The target is Evasin-4.

Target sequence: EVPQMTSSSAPDLEEEDDYTAYAPLTCYFTNSTLGLLAPPNCSVLCNSTTTWFNETSPNNASCLLTVDFLTQDAILQENQPYNCSVGHCDNGTCAGPPRHAQCW

Starting minibinder sequence: QSEMERMLKEFVMETMEEFEKAGGSEEQLKELITYLIFLRSSLRQAKKKERREMLEAMKEMILPFIIKAAQ

Co-folded model of the target and the binder:
């Protein structure tokens, strides 16, 4: 009677999953009819795996300058498009001139 | 009535309460609201399992608005 465990040809040809060394970077933008928008302070919130951090948008990146309906209730409205103004990042500040767009 | 909307509502209410206590101006309020609307879009894009962690990171992102309001 022979234990079967002694013949373990090591079938551990496990492919190395290297995704942690190469974890994707996800950065969050507002969608608009004029493209993706950085935040009003041009400091984009990003995640790599479980690390949250900010990155400064490059100069001339499009950014969310203002929105039309500036009340606390507007923040809590259901997910629907809203009128917004688009600017460009200038040394970490979203600056005009404004371009009108729809945001979501 | 989703969990995301509840979390956002709580965050916004707490942020607005701190902003009011700091004595922020109407112009500063407009800037804060614009930023909160940006954060709302970000929260909606995030995966469900990441949203609570994202909100914790967002607390650091709104601090400059509170500090500026307090002058």
């Amino acid at each position: 009677e022979v234990p079967q465990m002694t013949s373990s040809s090591a079938p551990d040809l496990e492919e190395e999953d290297d995704y942690t060394a190469y974890a994707p970077l996800t950065c969050y933008f507002t969608n608009s009819t004029l493209g993706l928008l950085a935040p009003p302070n041009c400091s984009v919130l990003c995640n790599s795996t479980t690390t949250w951090f900010n990155e400064t948008s490059p100069n001339n990146a499009s950014c969310l300058l203002t929105v039309d309906f500036l009340t606390q209730d507007a923040i809590l409205q259901e997910n629907q498009p809203y009128n917004c103004s688009v600017g460009h990042c200038d040394n970490g500040t979203c600056a005009g001139p404004p371009r009108h767009a729809q945001c979501w | 009535q989703s969990e995301m909307e509840r979390m956002l509502k709580e965050f916004v209410m707490e942020t607005m309460e701190e902003f009011e206590k700091a004595g922020g101006s109407e112009e500063q309020l407009k800037e804060l609201i614009t930023y909160l609307i940006f954060l709302r879009s970000s929260l909606r894009q995030a995966k469900k399992k990441e949203r609570r962690e994202m909100l914790e990171a967002m607390k650091e992102m709104i601090l400059p608005f509170i500090i500026k309001a307090a002058q």

All structures and outcomes described here are computed predictions, not laboratory measurements.

The first round combines Ile37Met, Ser42Ala and Arg44Met in the binder's second helix. Ile37 rests on the target's Val67, Ile75 and Tyr82, Ser42 touches its Tyr28, and Arg44 hydrogen-bonds to its Asn79 and Gln77 backbone. The predicted effect is a probable improvement, and this design becomes the baseline. Met37 additionally reaches target Phe69, Ala42 keeps Tyr28, and Met44 touches Asn79 without hydrogen bonding. Nonpolar packing may explain the gain, though no edit is isolated.

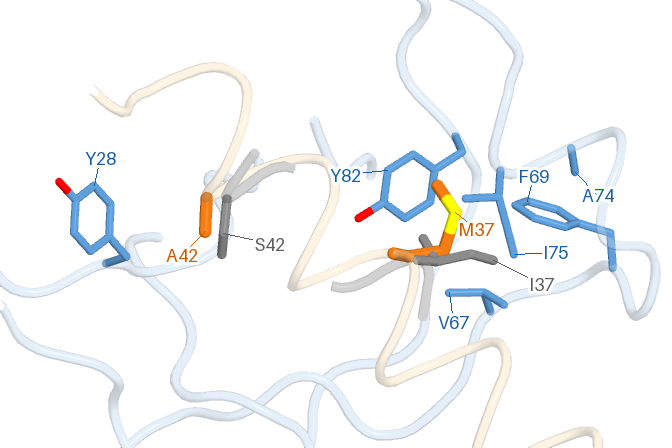
Ile37Met and Ser42Ala (old side chains gray, new orange) near target Tyr28, Val67, Phe69 and Ile75 (blue). Dashes in these pictures mark polar contacts in a single prediction; some don't hold up in repeat predictions, and the text doesn't count them.

Round two makes Glu14Lys at a position without stable target contact. The mutant should bind much as the baseline does. Lysine also finds no partner, which probably makes the charge reversal harmless.

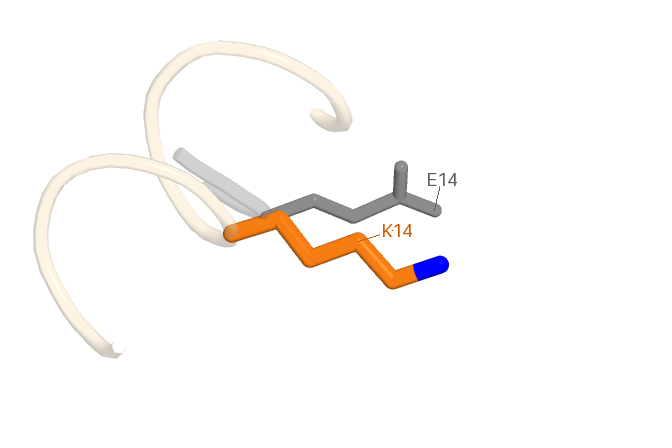
Glu14Lys, with no target residue close enough to draw.

Round three examines Thr34Ser, where threonine lies against target Pro40, Leu64 and Thr66. Predicted binding is diminished. Serine hydrogen-bonds to the target's Val67 backbone but gives up that packing, suggesting that threonine's methyl group is worth more than the bond.

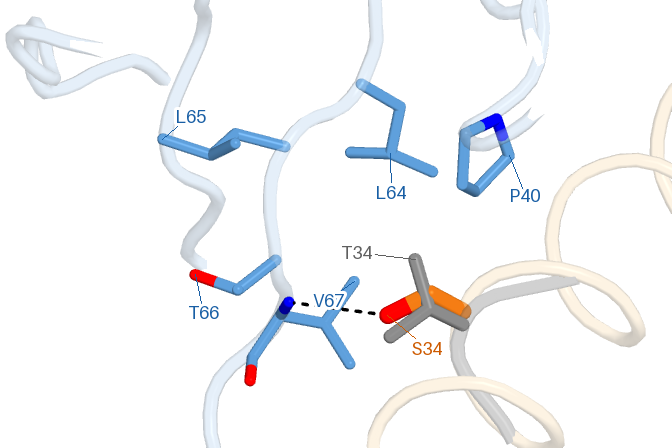
Thr34Ser near target Pro40, Leu64, Thr66 and Val67.

Round four joins Ile33Thr, Met37Phe and Ala42Ser. Ile33 touches target Phe69, Leu70, Thr71 and Ile75, Met37 occupies the neighbouring hydrophobic patch, and Ala42 meets Tyr28. The edits yield a binder predicted to match the baseline. Thr33 touches only target Gln72, Phe37 exchanges Phe69 for Gln72 and Ala74, and Ser42 keeps Tyr28. The larger ring may offset the smaller threonine.

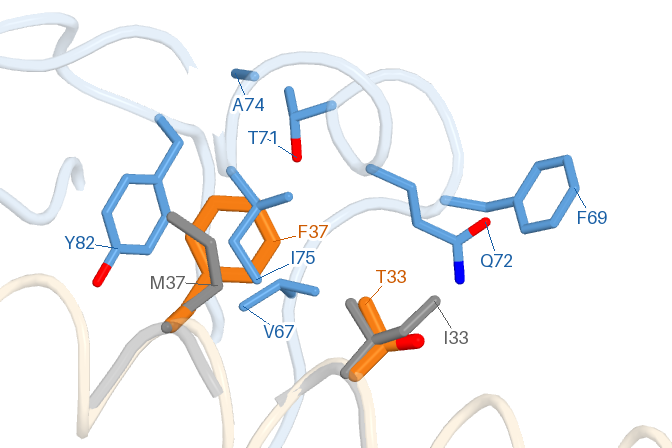
Met37Phe and Ile33Thr near target Val67, Gln72, Ile75 and Tyr82.

Round five applies Met37Leu, Ala42Ser and Met44Arg to residues touching the target's Val67 patch, Tyr28 and Asn79, respectively. Modelled binding suffers. Leu37 loses target Phe69, Ser42 retains Tyr28, and Arg44 only grazes the loop around Asn79. A charge without good partners could be costly, but the edits cannot be separated.

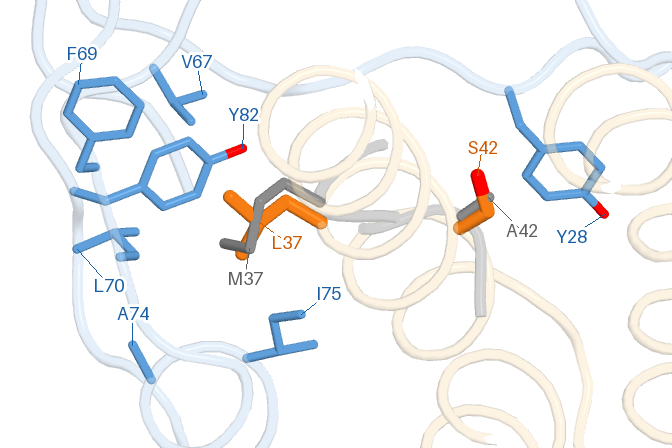
Met37Leu and Ala42Ser near target Tyr28, Val67, Ile75 and Tyr82.

In round six, Arg40Lys replaces an arginine that hydrogen-bonds to the backbone of target Ile75 and Gln77. The complex is expected to form as readily. Lysine keeps these bonds and adds one to the Ala74 backbone, so either long, positively charged donor appears adequate.

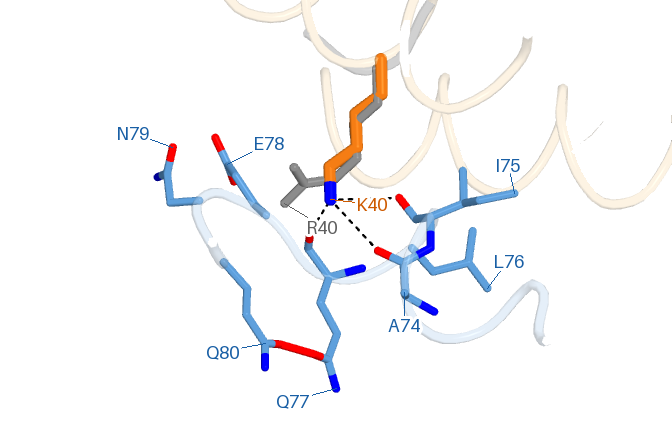
Arg40Lys near target Ala74, Ile75 and Gln77.

Round seven makes Met54Val in the third helix, where methionine contacts target Tyr28, Leu45 and Trp52. The prediction is a probable impairment. Valine touches the same residues, so its partners do not explain the loss; a short, branched chain may fill the space less well.

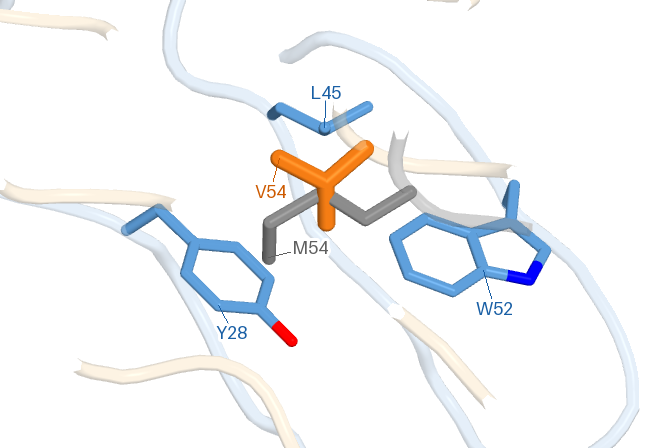
Met54Val near target Tyr28, Leu45 and Trp52.

Round eight introduces Lys47Pro at a binder loop position with no persistent contact. The mutant should bind about as avidly as the baseline. Proline merely brushes target Tyr28, and the loop apparently accommodates its rigidity.

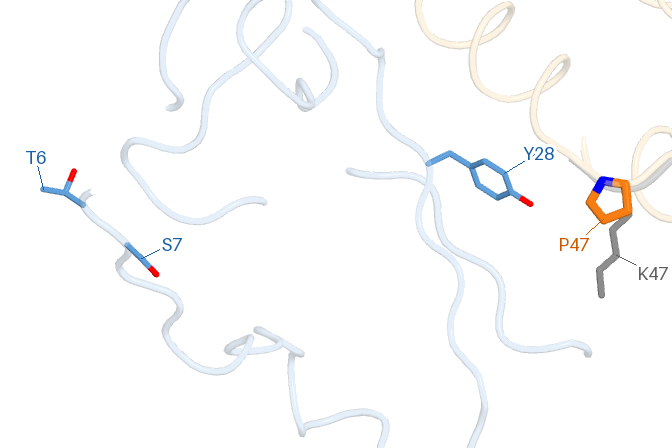
Lys47Pro near target Thr6, Ser7 and Tyr28.

Round nine examines Met16Gln, Met37Asp and Arg40Ser. Met16 touches target Gln72, Met37 covers the Val67 patch, and Arg40 holds the Ile75 and Gln77 backbone. Predicted binding is greatly diminished, and the binder shifts position. Asp37 and Ser40 hydrogen-bond to target Gln72, while Gln16 scarcely reaches Phe69. Placing a carboxylate among hydrophobic residues and losing arginine's backbone bonds are both plausible causes.

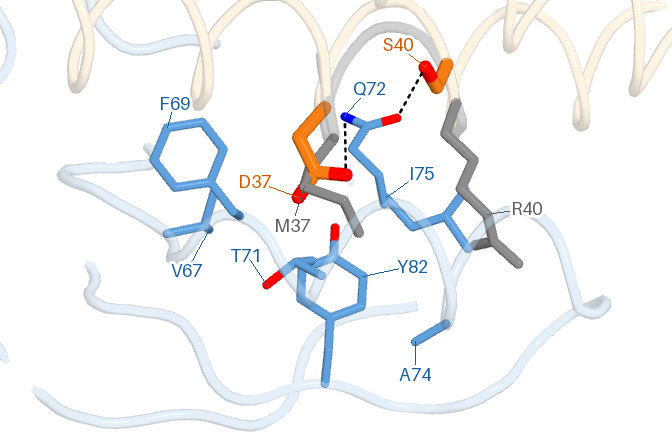
Met37Asp and Arg40Ser near target Val67, Gln72, Ile75 and Tyr82.

Round ten applies Phe38Tyr to a ring resting on target Tyr28 and Pro39. It yields a binder predicted to be tighter, which becomes the baseline. Tyrosine hydrogen-bonds to the backbone of target Tyr28 and Leu45 and extends its packing to Phe29 and Leu45. The added hydroxyl probably anchors the ring by satisfying backbone groups within a largely nonpolar site.

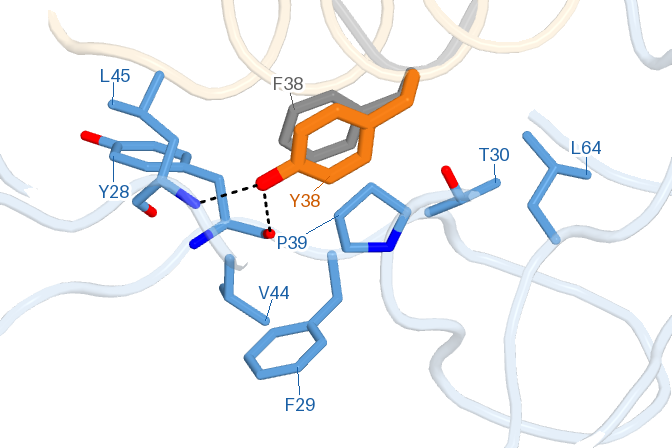
Phe38Tyr near target Tyr28, Phe29, Pro39 and Leu45.

Round eleven combines Tyr38Phe, Glu50Gln and Ala57Leu. Tyr38 makes the bonds just described, Glu50 skims target Tyr28, Asn47 and Trp52, and Ala57 touches Trp52. Computed binding suffers. Gln50 bonds to target Asn47 and the Thr49 backbone, and Leu57 adds Leu45, but Phe38 retains only Pro39. Given the preceding round, losing the hydroxyl probably outweighs these gains.

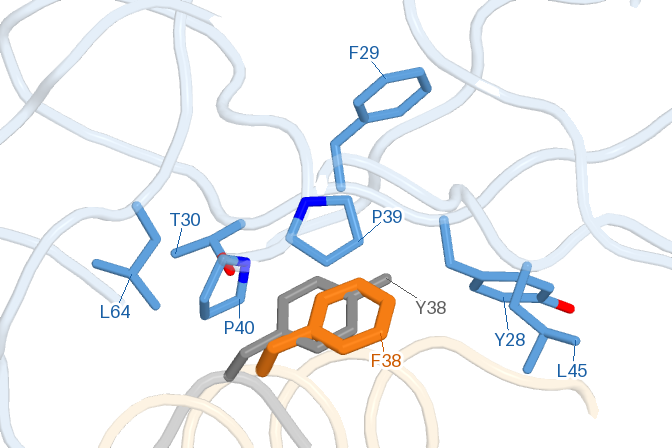
Tyr38Phe near target Tyr28, Phe29, Pro39 and Leu45.

Round twelve introduces Glu5Met, Met13Glu and Ala57Val. Glu5 lies against the target's like-charged Glu78, Met13 grazes its Gln72, and Ala57 meets its Trp52. The complex is expected to form more readily, and all three edits enter the baseline. Met5 contacts target Leu76 and Glu78, while Glu13 and Val57 keep their predecessors' partners. Relief of charge repulsion is a plausible reason, although it is not isolated.

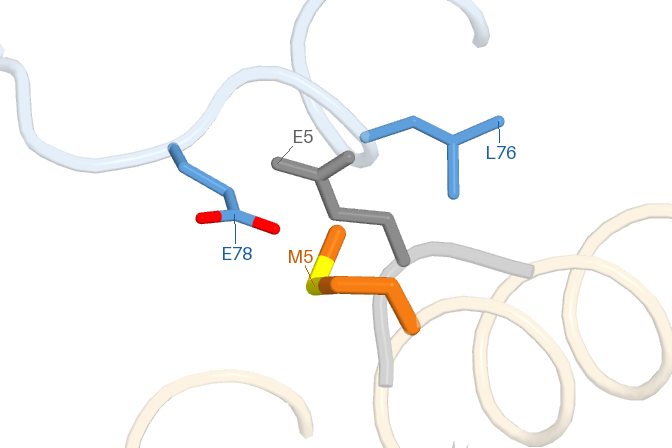
Glu5Met near target Leu76 and Glu78.

Round thirteen tests Met37Leu alone, with methionine now touching target Val67, Ile75 and Tyr82. The prediction is probably no change. Leucine covers the same residues, suggesting that this patch does not specifically require methionine.

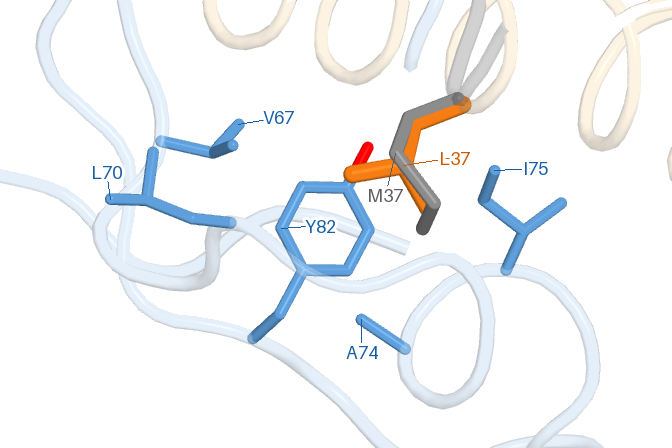
Met37Leu near target Val67, Ile75 and Tyr82.

Round fourteen makes Met44Phe, Lys48Pro and Ile67Glu at binder positions that lack stable contacts in this baseline. The mutant should bind about equally well. None of the replacements engages the target consistently, which probably explains the indifference.

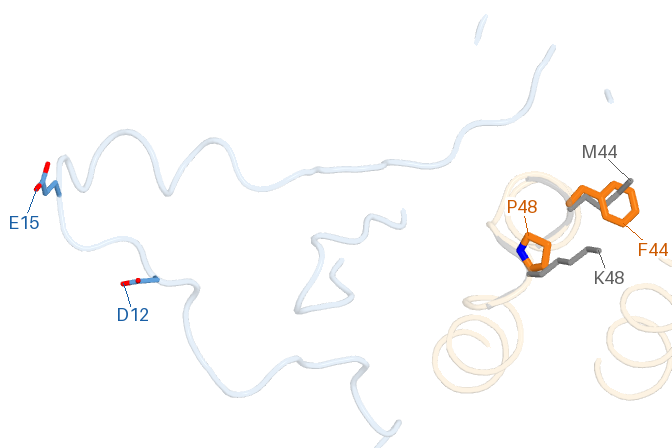
Lys48Pro and Met44Phe with target Asp12 and Glu15.

Round fifteen examines Ala42Met, where alanine meets target Tyr28. Predicted binding is essentially unaffected. Methionine also reaches target Leu45, but the binder's Met54 loses that contact, so packing may simply be redistributed.

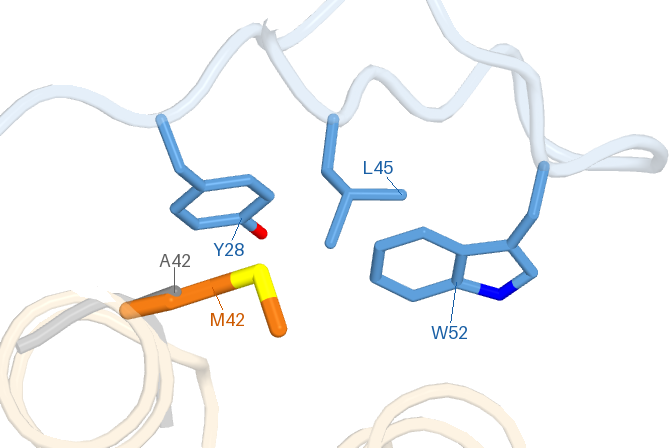
Ala42Met near target Tyr28, Leu45 and Trp52.

Round sixteen applies Gln1Ile, Val12Leu and Glu53Met. Gln1 has no regular partner, Val12 touches target Gln72, Ile75 and Leu76, and Glu53 hydrogen-bonds to target Trp52. The edits yield a binder predicted to be slightly looser. Ile1 brushes target Glu78, Leu12 loses Gln72, and Met53 touches Trp52 without the bond. The binder's Ile33 also loses its packing, and any of these losses could contribute.

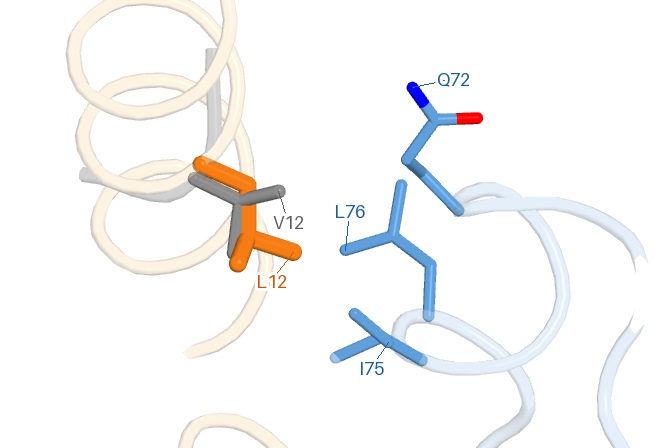
Val12Leu near target Gln72, Ile75 and Leu76.

Round seventeen joins Met5Lys, Ile33Thr and Met37Thr. Met5 touches target Leu76 and Glu78; Ile33 meets Leu70, Thr71 and Ile75; and Met37 covers the Val67 patch. Modelled binding is little changed. Lys5 forms a salt bridge with target Glu78, and both threonines keep some packing while reaching Phe69. The charge pair may compensate for the reduced hydrophobic bulk.

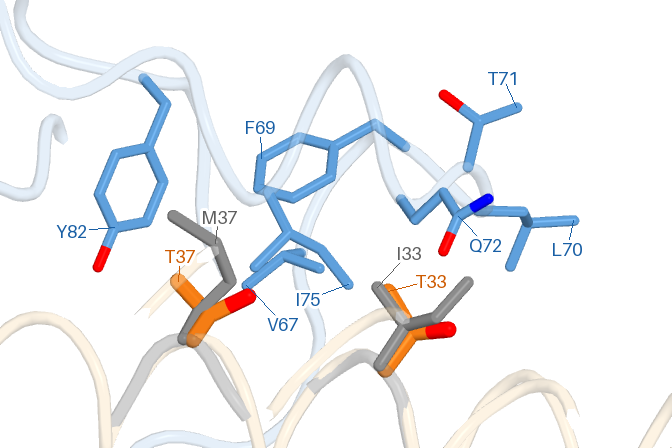
Ile33Thr and Met37Thr near target Val67, Phe69, Leu70 and Ile75.

Round eighteen combines Met5Asp, Arg40Lys and Ala46Ser. Met5 contacts target Leu76 and Glu78, Arg40 bonds to the Ile75 and Gln77 backbone, and Ala46 touches Tyr28. The complex is expected to form about as readily. Lys40 and Ser46 preserve those interactions, whereas Asp5 returns a negative charge beside target Glu78. This argues against repulsion alone explaining round twelve.

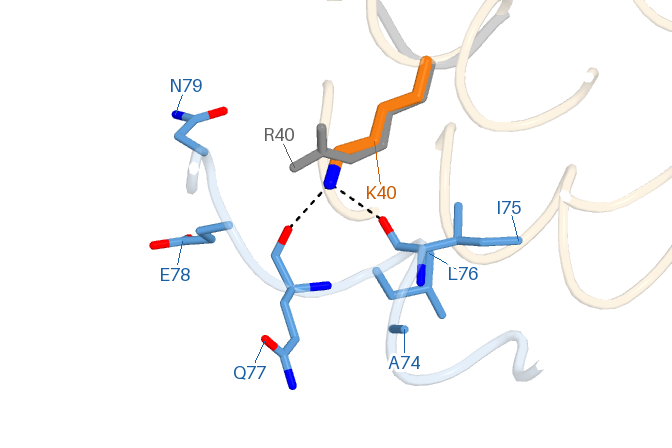
Arg40Lys near target Ile75, Gln77 and Asn79.

The best design is that of round twelve, carrying Glu5Met, Met13Glu, Ile37Met, Phe38Tyr, Ser42Ala, Arg44Met and Ala57Val. It is predicted to bind far better than the starting design, with a confidently modelled interface.

Final sequence: QSEMMRMLKEFVEETMEEFEKAGGSEEQLKELITYLMYLRSALMQAKKKERREMLEVMKEMILPFIIKAAQ

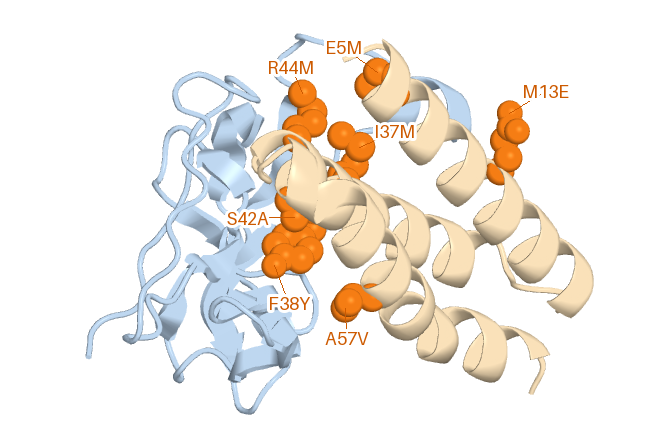
The final complex, with the target pale blue, the binder pale orange and side chains that differ from the start as orange spheres.

The predictions favor a largely hydrophobic interface, centred on the binder's second helix and secured by hydrogen bonds to the target's backbone. The clearest preferences come from single edits: tyrosine over phenylalanine at binder position 38, bonding to target Tyr28 and Leu45; threonine over serine at 34, against Pro40, Leu64 and Thr66; and methionine over valine at 54, against Tyr28, Leu45 and Trp52. Position 40 accepts arginine or lysine as a donor to the target's Ile75 and Gln77 backbone. Position 37 suits an uncharged side chain over target Val67, Ile75 and Tyr82, with methionine and leucine equivalent, and phenylalanine and threonine tolerated in combinations.

Support for the binder's Met5, Val12, Glu53 and Val57 is weaker because it comes from grouped edits, as does the case against arginine at 44. Changes at positions without target contact offer little. The predictions disfavor removing the hydroxyl at 38, shortening the side chains at 34 or 54 and, most strongly, combining aspartate at 37 with serine at 40 and glutamine at 16.